Biochemist: The target is a DUF1876 domain-containing protein from Streptomycetaceae. Its site combines a strand edge, a greasy patch between strands and helix, and a cluster of acidic side chains. How does one minibinder satisfy all three?

The target sequence is MPRTGEWSVRLYLFEEDRTTKARMVLDTGTASLTGHGSAQCRPEDVDVPEIGDELAGSRAMSDLAAQLMKTAYDDLDGVRASAHGRRRESDRPLGHPVT

The 87-residue starting binder is SNERSMELKLPAGASVYALYFLGFLRLFLLRAQRRRGVTIDPEAVNREAEESGDLDAARSPAEARRIARDFARDFLRKRGIPFDDPQ

Modelled complex:
Amino acid sequence: MPRTGEWSVRLYLFEEDRTTKARMVLDTGTASLTGHGSAQCRPEDVDVPEIGDELAGSRAMSDLAAQLMKTAYDDLDGVRASAHGRRRESDRPLGHPVT
Amino acid sequence: SNERSMELKLPAGASVYALYFLGFLRLFLLRAQRRRGVTIDPEAVNREAEESGDLDAARSPAEARRIARDFARDFLRKRGIPFDDPQ
Repeated sequence: MPRTGEWSVRLYLFEEDRTTKARMVLDTGTASLTGHGSAQCRPEDVDVPEIGDELAGSRAMSDLAAQLMKTAYDDLDGVRASAHGRRRESDRPLGHPVT
Repeated sequence: SNERSMELKLPAGASVYALYFLGFLRLFLLRAQRRRGVTIDPEAVNREAEESGDLDAARSPAEARRIARDFARDFLRKRGIPFDDPQ
């Protein structure tokens, strides 16, 4: 039976030497997507880890959103039979260039 | 390591802006946990996020951040936890 419930979302942060790296993981039960982001504290600024966390995190969010646009929802759901038609994409962000 | 597992739920059919809301919400709550030495119950976060309607309210990443900030402030205030107001 296709999964119609909830997906899980986690955000991981790793801080080292004025640099923050973020991963945002979306798990659908059948697939896992990860968005990545990073940020580096400028030398002239006070090292406030929260600024780096937010910048890296927002970049990971944008990267994950772009992957969703590229991958198509039916591949993530594993529900091929119910979605041969086009899905509505009006609410998707348009941050990731087509490669 | 800041890998505390706070599993947040994204309902099927939710706007992609719900990802931004959940991500920013996680960041703000993690900040409070670090600064105040408190533990936040993910079940309470998920339940209140569903009840508020905020998962579907945003129409941009910037709006999602603002909504998540307001949600986190209210969530923490109810529990007597100060919210450090980010810019």

Structural biologist: The structures and binding outcomes here are all computed estimates, and none has been measured. The binder's first strand pairs with the target's through backbone hydrogen bonds. Its first helix lays L19, Y20, F24 and L27 against a largely nonpolar surface that includes target L11, M61 and L68, while binder R31, R34 and R35 meet the acids. Each variant is compared with the reference, the leading design at that point, beginning with this one.

Biochemist: What does L22A do, in the binder's first helix?

Structural biologist: It is predicted to be beneficial, and becomes the reference. The leucine only grazes target V9, and alanine makes no steady contact. Elsewhere, binder M6 gains a backbone hydrogen bond to target L11, and binder A12 and A14 reach target W7, though binder L10 loses W7 and L19 loses target M24. Trimming a little-used side chain may let the strand and loop settle differently.

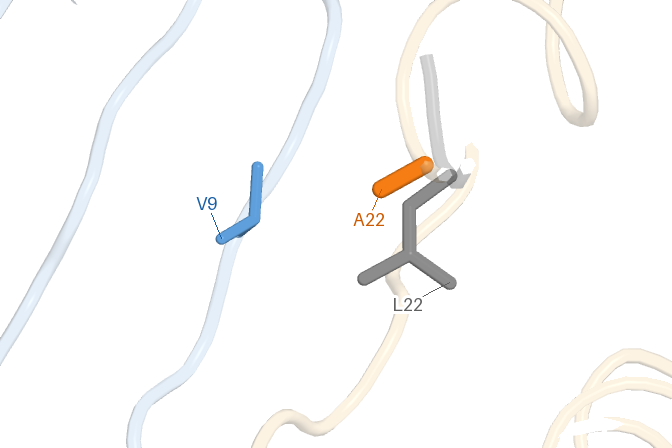
Binder L22A beside target V9, with the old side chain gray, the new one orange and target residues blue. Only one of the repeated predictions is pictured each time, with dashes for its possible hydrogen bonds; the discussion ignores those that don't recur across predictions.

Biochemist: And P86R, in the loop at the binder's C-terminus?

Structural biologist: That is predicted to be neutral, so the reference stays. Proline brushes target E54, and arginine finds no lasting partner despite its complementary charge. A few contacts elsewhere drop out, including the M6 hydrogen bond, at no evident cost.

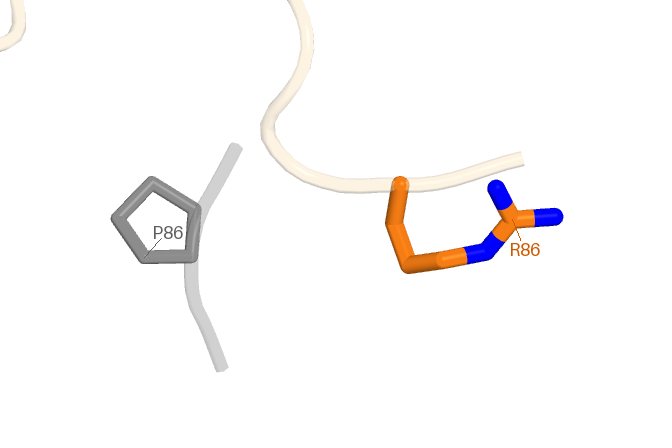
Binder P86R, with the old binder laid onto the new pose and no target residue close enough to draw.

Biochemist: What about L27N, a polar swap in the first helix?

Structural biologist: It scores far below the reference. Leucine lies against target L11, L13, D53, E54 and M61. Asparagine trades all that packing for a hydrogen bond to the backbone of D53. I infer that an amide poorly repays the loss of nonpolar surface in so enclosed a spot.

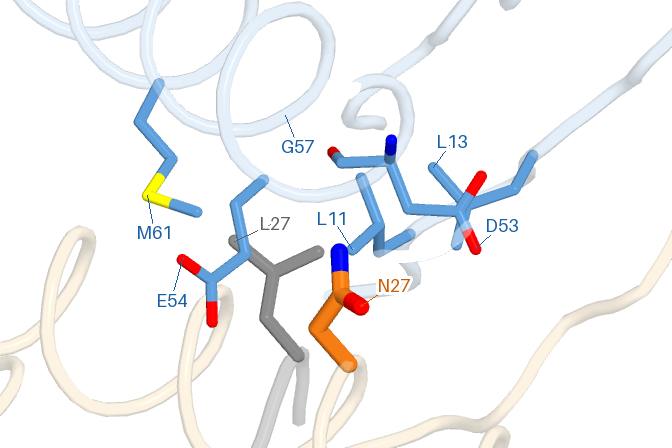
Binder L27N among target L11, L13, D53, E54, G57 and M61.

Biochemist: Y20G removes a side chain from the same helix. How does it fare?

Structural biologist: It is predicted to destabilize the complex severely, and no reliable binding geometry emerges. The tyrosine covers target M61, S62 and A65 and hydrogen-bonds to S62. Glycine offers neither ring nor hydroxyl and also tends to loosen helices, so any of these could contribute.

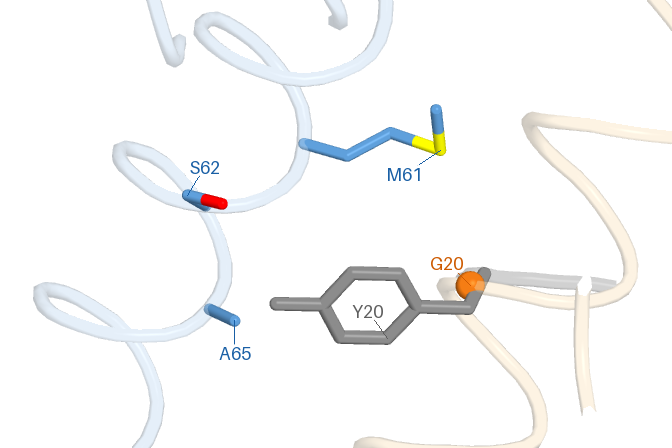
Binder Y20G with target M61, S62 and A65.

Biochemist: What happens with V16I, near the start of that helix?

Structural biologist: It underperforms in silico. Valine touches target A65 and M69, and isoleucine adds L68, but binder A14 loses target W7 and the M6 hydrogen bond disappears. The extra carbon may nudge the neighboring loop, although the contacts do not establish a cause.

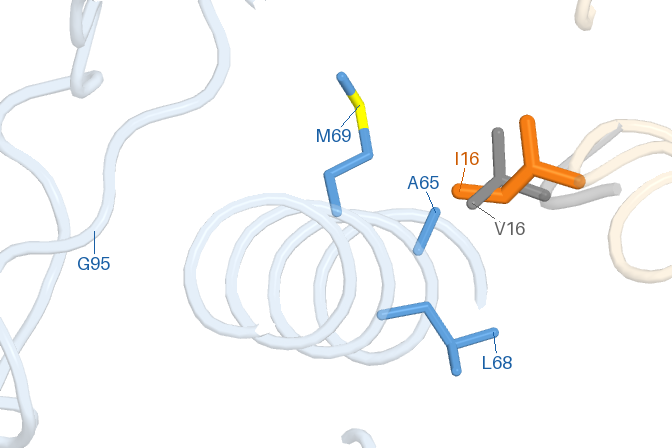
Binder V16I with target A65, L68, M69 and G95.

Biochemist: And G13I, in the loop between the binder's first strand and first helix?

Structural biologist: This variant scores below the reference. Glycine just skims target W7, whereas isoleucine rests against it, and binder A14 loses its own contact with that ring. Binder N2 gains a hydrogen bond to the target's E15 backbone. Possibly the turn needs glycine's conformational freedom, which a branched residue restricts.

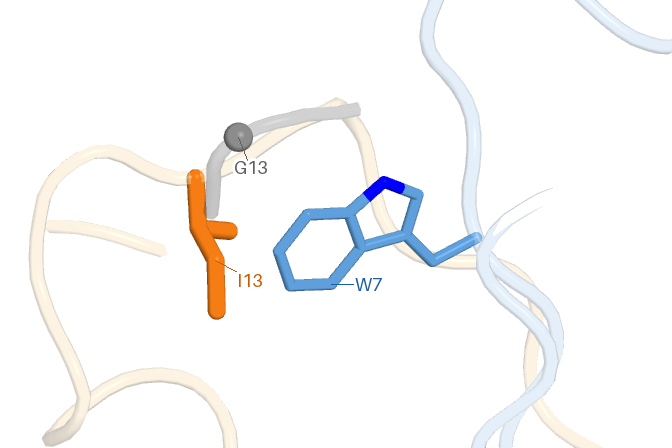
Binder G13I next to target W7.

Biochemist: What does L27R do to the binder?

Structural biologist: It is predicted to be strongly deleterious, with no trustworthy placement on the target. Target D53 and E54 might seem to invite a cation, but the leucine also fits against L11, L13 and M61. Burying a long, charged group there probably costs more than the acids can return.

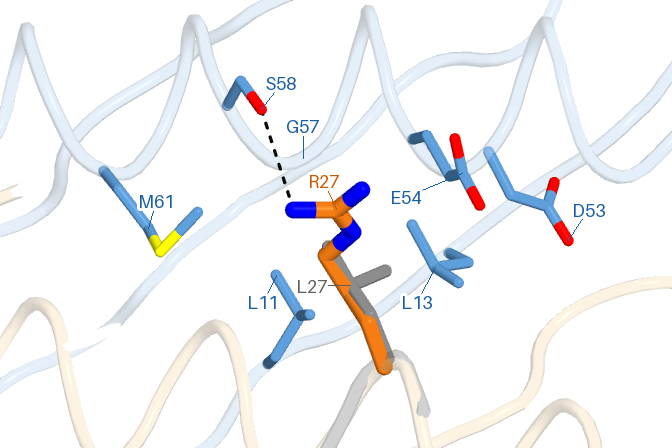
Binder L27R with target L11, L13, D53, E54, G57, S58 and M61.

Biochemist: How about E7L+R31Q, in the binder's first strand and first helix?

Structural biologist: The pair underperforms the reference in silico. Binder L7 lies against target S8 and R10, but lacks glutamate's hydrogen bond to S8 and salt bridge to R10. Binder Q31 still touches target E50 while giving up the bridge to E54. Contacts from binder M6, A14 and V16 also go. With both swaps together, I cannot assign the cost to either, or to the missing bridges.

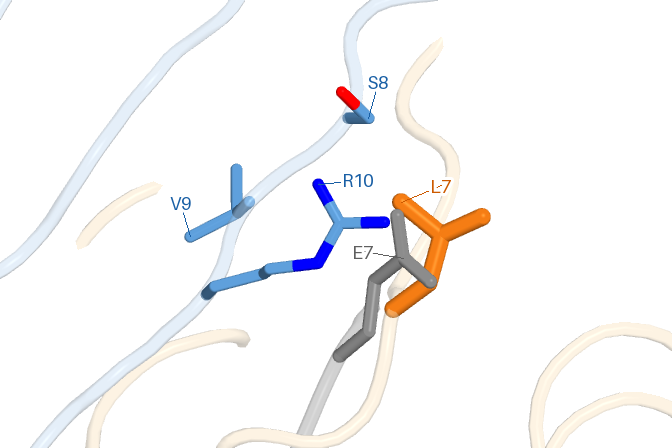
Binder E7L with target S8, V9 and R10.

Biochemist: And an acid in the first helix, L27E?

Structural biologist: It falls far below the reference, and the model cannot dock it convincingly. Glutamate would put negative charge beside target D53 and E54, on top of replacing leucine's hydrophobic surface. Since amide, base and acid all fare badly here, the simplest reading is that this position needs a nonpolar side chain.

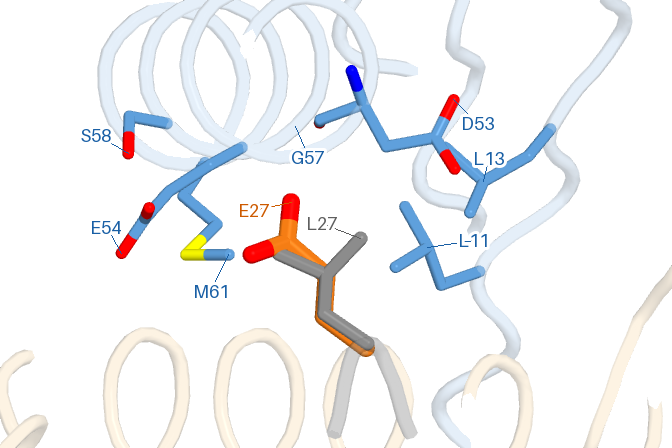
Binder L27E with target L11, L13, D53, E54, G57, S58 and M61.

Biochemist: What comes of L10I+E50R, in the binder's first strand and second helix?

Structural biologist: Together they are predicted to stabilize the complex, and both are carried forward. Binder I10 keeps the backbone hydrogen bond to target W7 and the contact with V9, and adds packing against W7. Its branching also suits a strand. Binder E50 has no steady partner, whereas R50 forms a salt bridge with target E6. The gain comes even though binder R4 loses its links to target L13, E15 and D53. Either swap, or both, could be responsible.

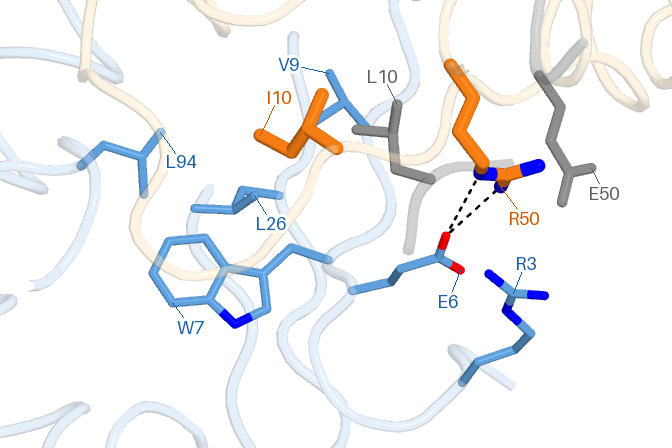
Binder L10I+E50R with target R3, E6, W7, V9, L26 and L94.

Biochemist: What about K9S+G23K, in the first strand and first helix?

Structural biologist: That combination is predicted to be highly deleterious, and its pose is too uncertain to read. In the reference, binder K9 leans on target S8, and G23 lightly touches target L11, M24 and M61. Lysine at 23 would plausibly bring bulk and charge into a tight, greasy space, but K9S may contribute too.

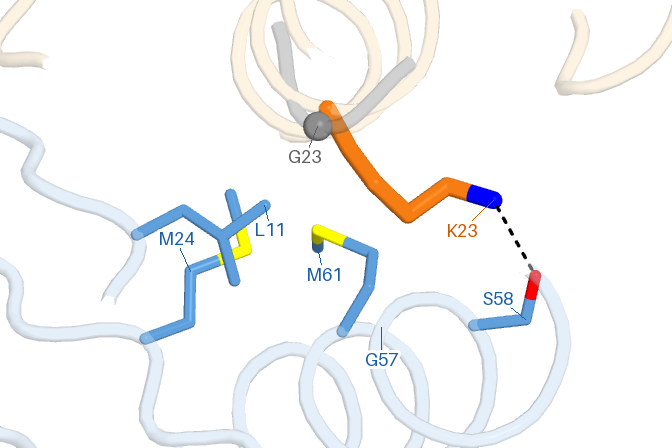
Binder G23K with target L11, M24, G57, S58 and M61.

Biochemist: And G23Y on its own?

Structural biologist: It underperforms by a wide margin in silico. Tyrosine contacts target L11, M24, G57, S58 and M61, and hydrogen-bonds to S58 and the E54 backbone. Yet binder Y20 loses its hold on target S62, and binder A22 leaves target V9. The ring seems to act as a wedge where glycine lets the helix lie close, so more contacts need not mean a better fit.

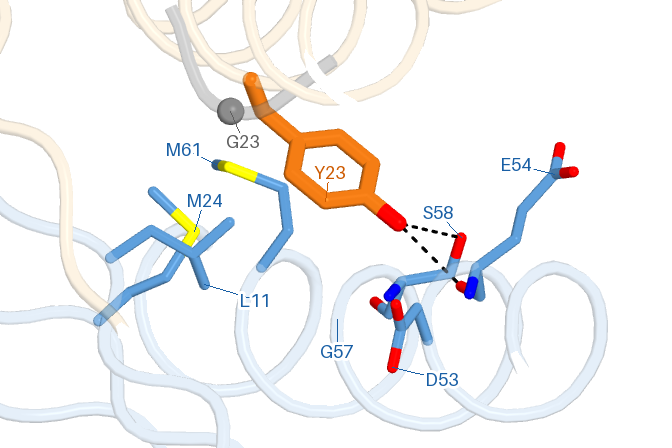
Binder G23Y with target L11, M24, D53, E54, G57, S58 and M61.

Biochemist: How does A14Q fare, in the loop before the first helix?

Structural biologist: It scores far below the reference. Neither alanine nor glutamine has a steady target contact in this comparison. The binder's N-terminal strand gains some interactions and A22 loses target V9, but the contacts do not explain so large a drop.

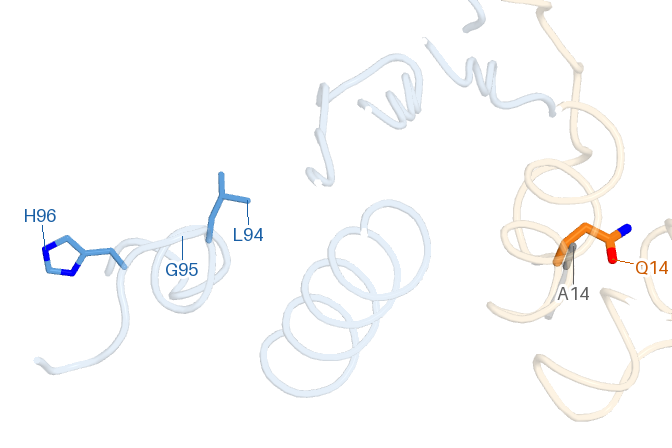
Binder A14Q with target L94, G95 and H96.

Biochemist: What does R35L do, toward the far end of that helix?

Structural biologist: It is predicted to be deleterious. The arginine forms a salt bridge with the target's E50, and leucine merely rests against that glutamate. A hydrocarbon cannot balance a carboxylate, which probably accounts for the loss, despite new contacts from binder E3 and R4.

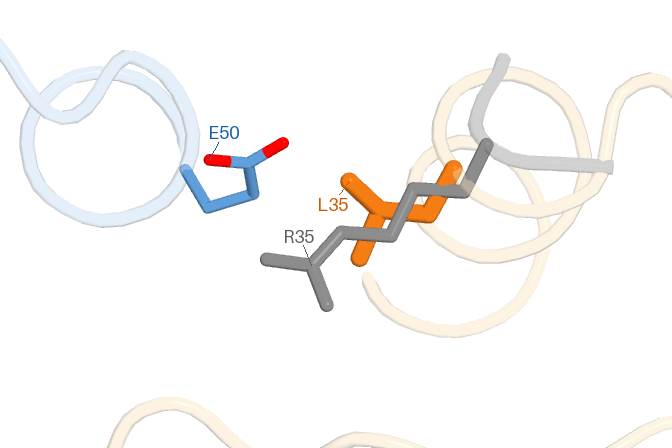
Binder R35L beside target E50.

Biochemist: And F24I+R50L, in the binder's first and second helices?

Structural biologist: They are predicted to destabilize the complex greatly, and the binder shifts on the target. Binder F24 spans target E54 and M61, while isoleucine reaches only M61. Binder L50 gives up the bridge to target E6, and Y20 loses its packing against target S62. Both the smaller hydrophobe and the missing charge are plausible causes, and this variant cannot separate them.

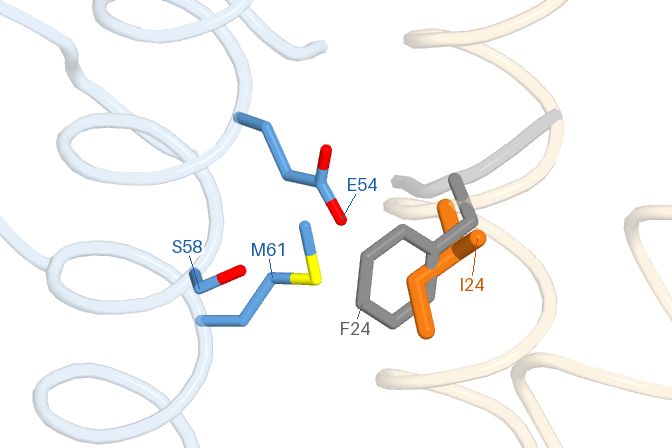
Binder F24I with target E54, S58 and M61.

Biochemist: What about R26M, in the first helix?

Structural biologist: It outperforms the reference in silico and replaces it. Arginine contacts only target L11, while methionine stretches across V9, R10 and L11. A flexible, uncharged chain probably suits this greasy strand surface better, and it removes a positive charge near target R10. Binder A22 loses target V9 and F24 loses target E54. Binder R4 regains target L13 and E15, but it also does so in variants that score poorly, so that is weak evidence of a cause.

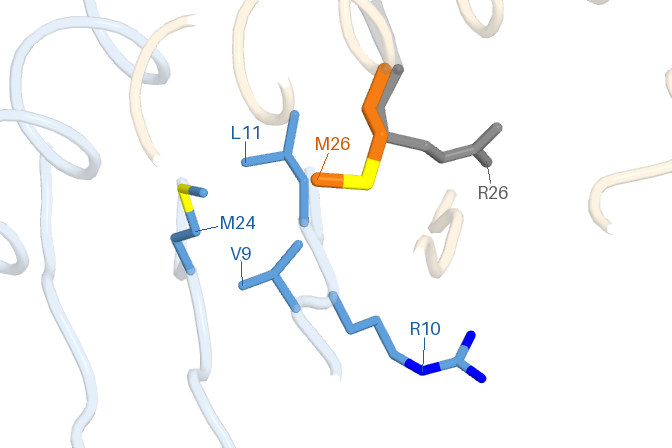
Binder R26M with target V9, R10, L11 and M24.

Biochemist: How does an aromatic swap in that helix, L19F, turn out?

Structural biologist: It is predicted to be neutral, so leucine stays. Leucine meets target L64 and L68. Phenylalanine keeps L68 and exchanges L64 for W7, V9 and L26, while binder V16 loses target M69. This nonpolar hollow appears to accommodate either shape.

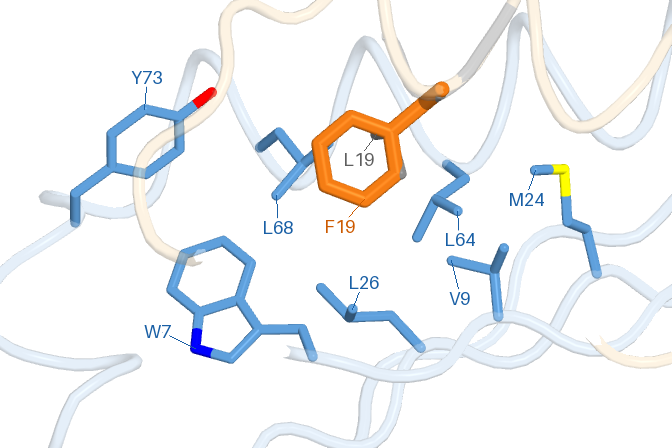
Binder L19F with target W7, V9, M24, L26, L64, L68 and Y73.

Biochemist: And R31S, further along the helix?

Structural biologist: It scores level with the reference and is not kept. Arginine lies against target E50 and bridges to E54, whereas serine hardly reaches E50. Binder R35 and R65 still pair with those acids, which may make R31 redundant.

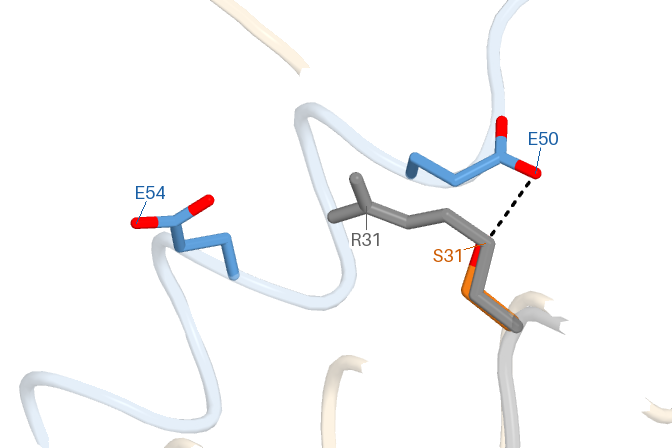
Binder R31S with target E50 and E54.

Biochemist: What does E7S do, in the binder's first strand?

Structural biologist: It makes no appreciable difference in silico, and the reference stands. Serine loses the salt bridge to target R10, but still touches it, keeps the hydrogen bond to S8 and adds one to the V9 backbone. Each bridge removed by E7L+R31Q therefore looks dispensable alone. That earlier drop might reflect losing both at once, or losing polarity at binder position 7.

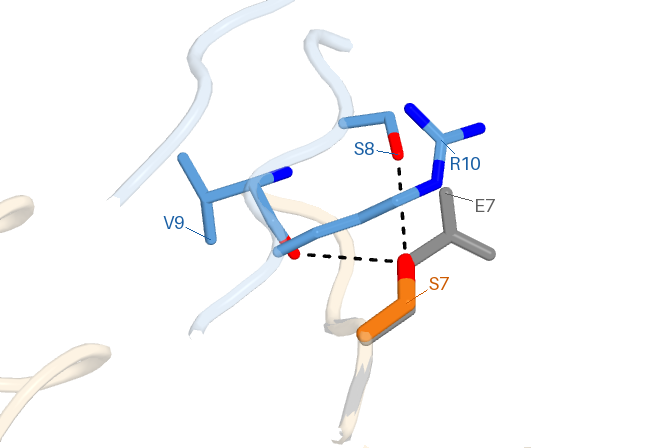
Binder E7S with target S8, V9 and R10.

Biochemist: Which design comes out on top?

Structural biologist: The one carrying L10I+L22A+R26M+E50R. It scores far above the start, and its interface is predicted with confidence.

Its sequence is SNERSMELKIPAGASVYALYFAGFLMLFLLRAQRRRGVTIDPEAVNREARESGDLDAARSPAEARRIARDFARDFLRKRGIPFDDPQ

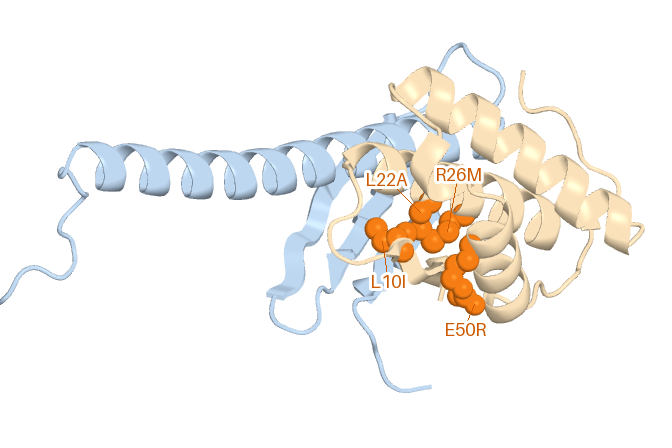
The whole final complex, with the target pale blue, the binder pale orange and side chains that differ from the start as orange spheres.

Biochemist: So what does this target want from a binder?

Structural biologist: The predictions favor a strand paired along target W7, V9, L11 and L13, beside a closely fitting, mostly nonpolar helix face. On the binder, that means leucine at 27, tyrosine at 20 against target M61 and S62, methionine over arginine at 26, valine over isoleucine at 16, and leucine or phenylalanine at 19. Small residues are favored at 13, 14, 22 and 23. I10, F24 and R50 belong to the leading design, though their support comes only from paired swaps.

Around that core, the predictions favor arginine facing the target's acids, most clearly binder R35 against target E50, while binder 7 and 31 each tolerate serine. They argue against polar or charged groups at 27, stripping the side chain at 20, and adding bulk at 23 or in the loop before the helix, even when that bulk makes new contacts.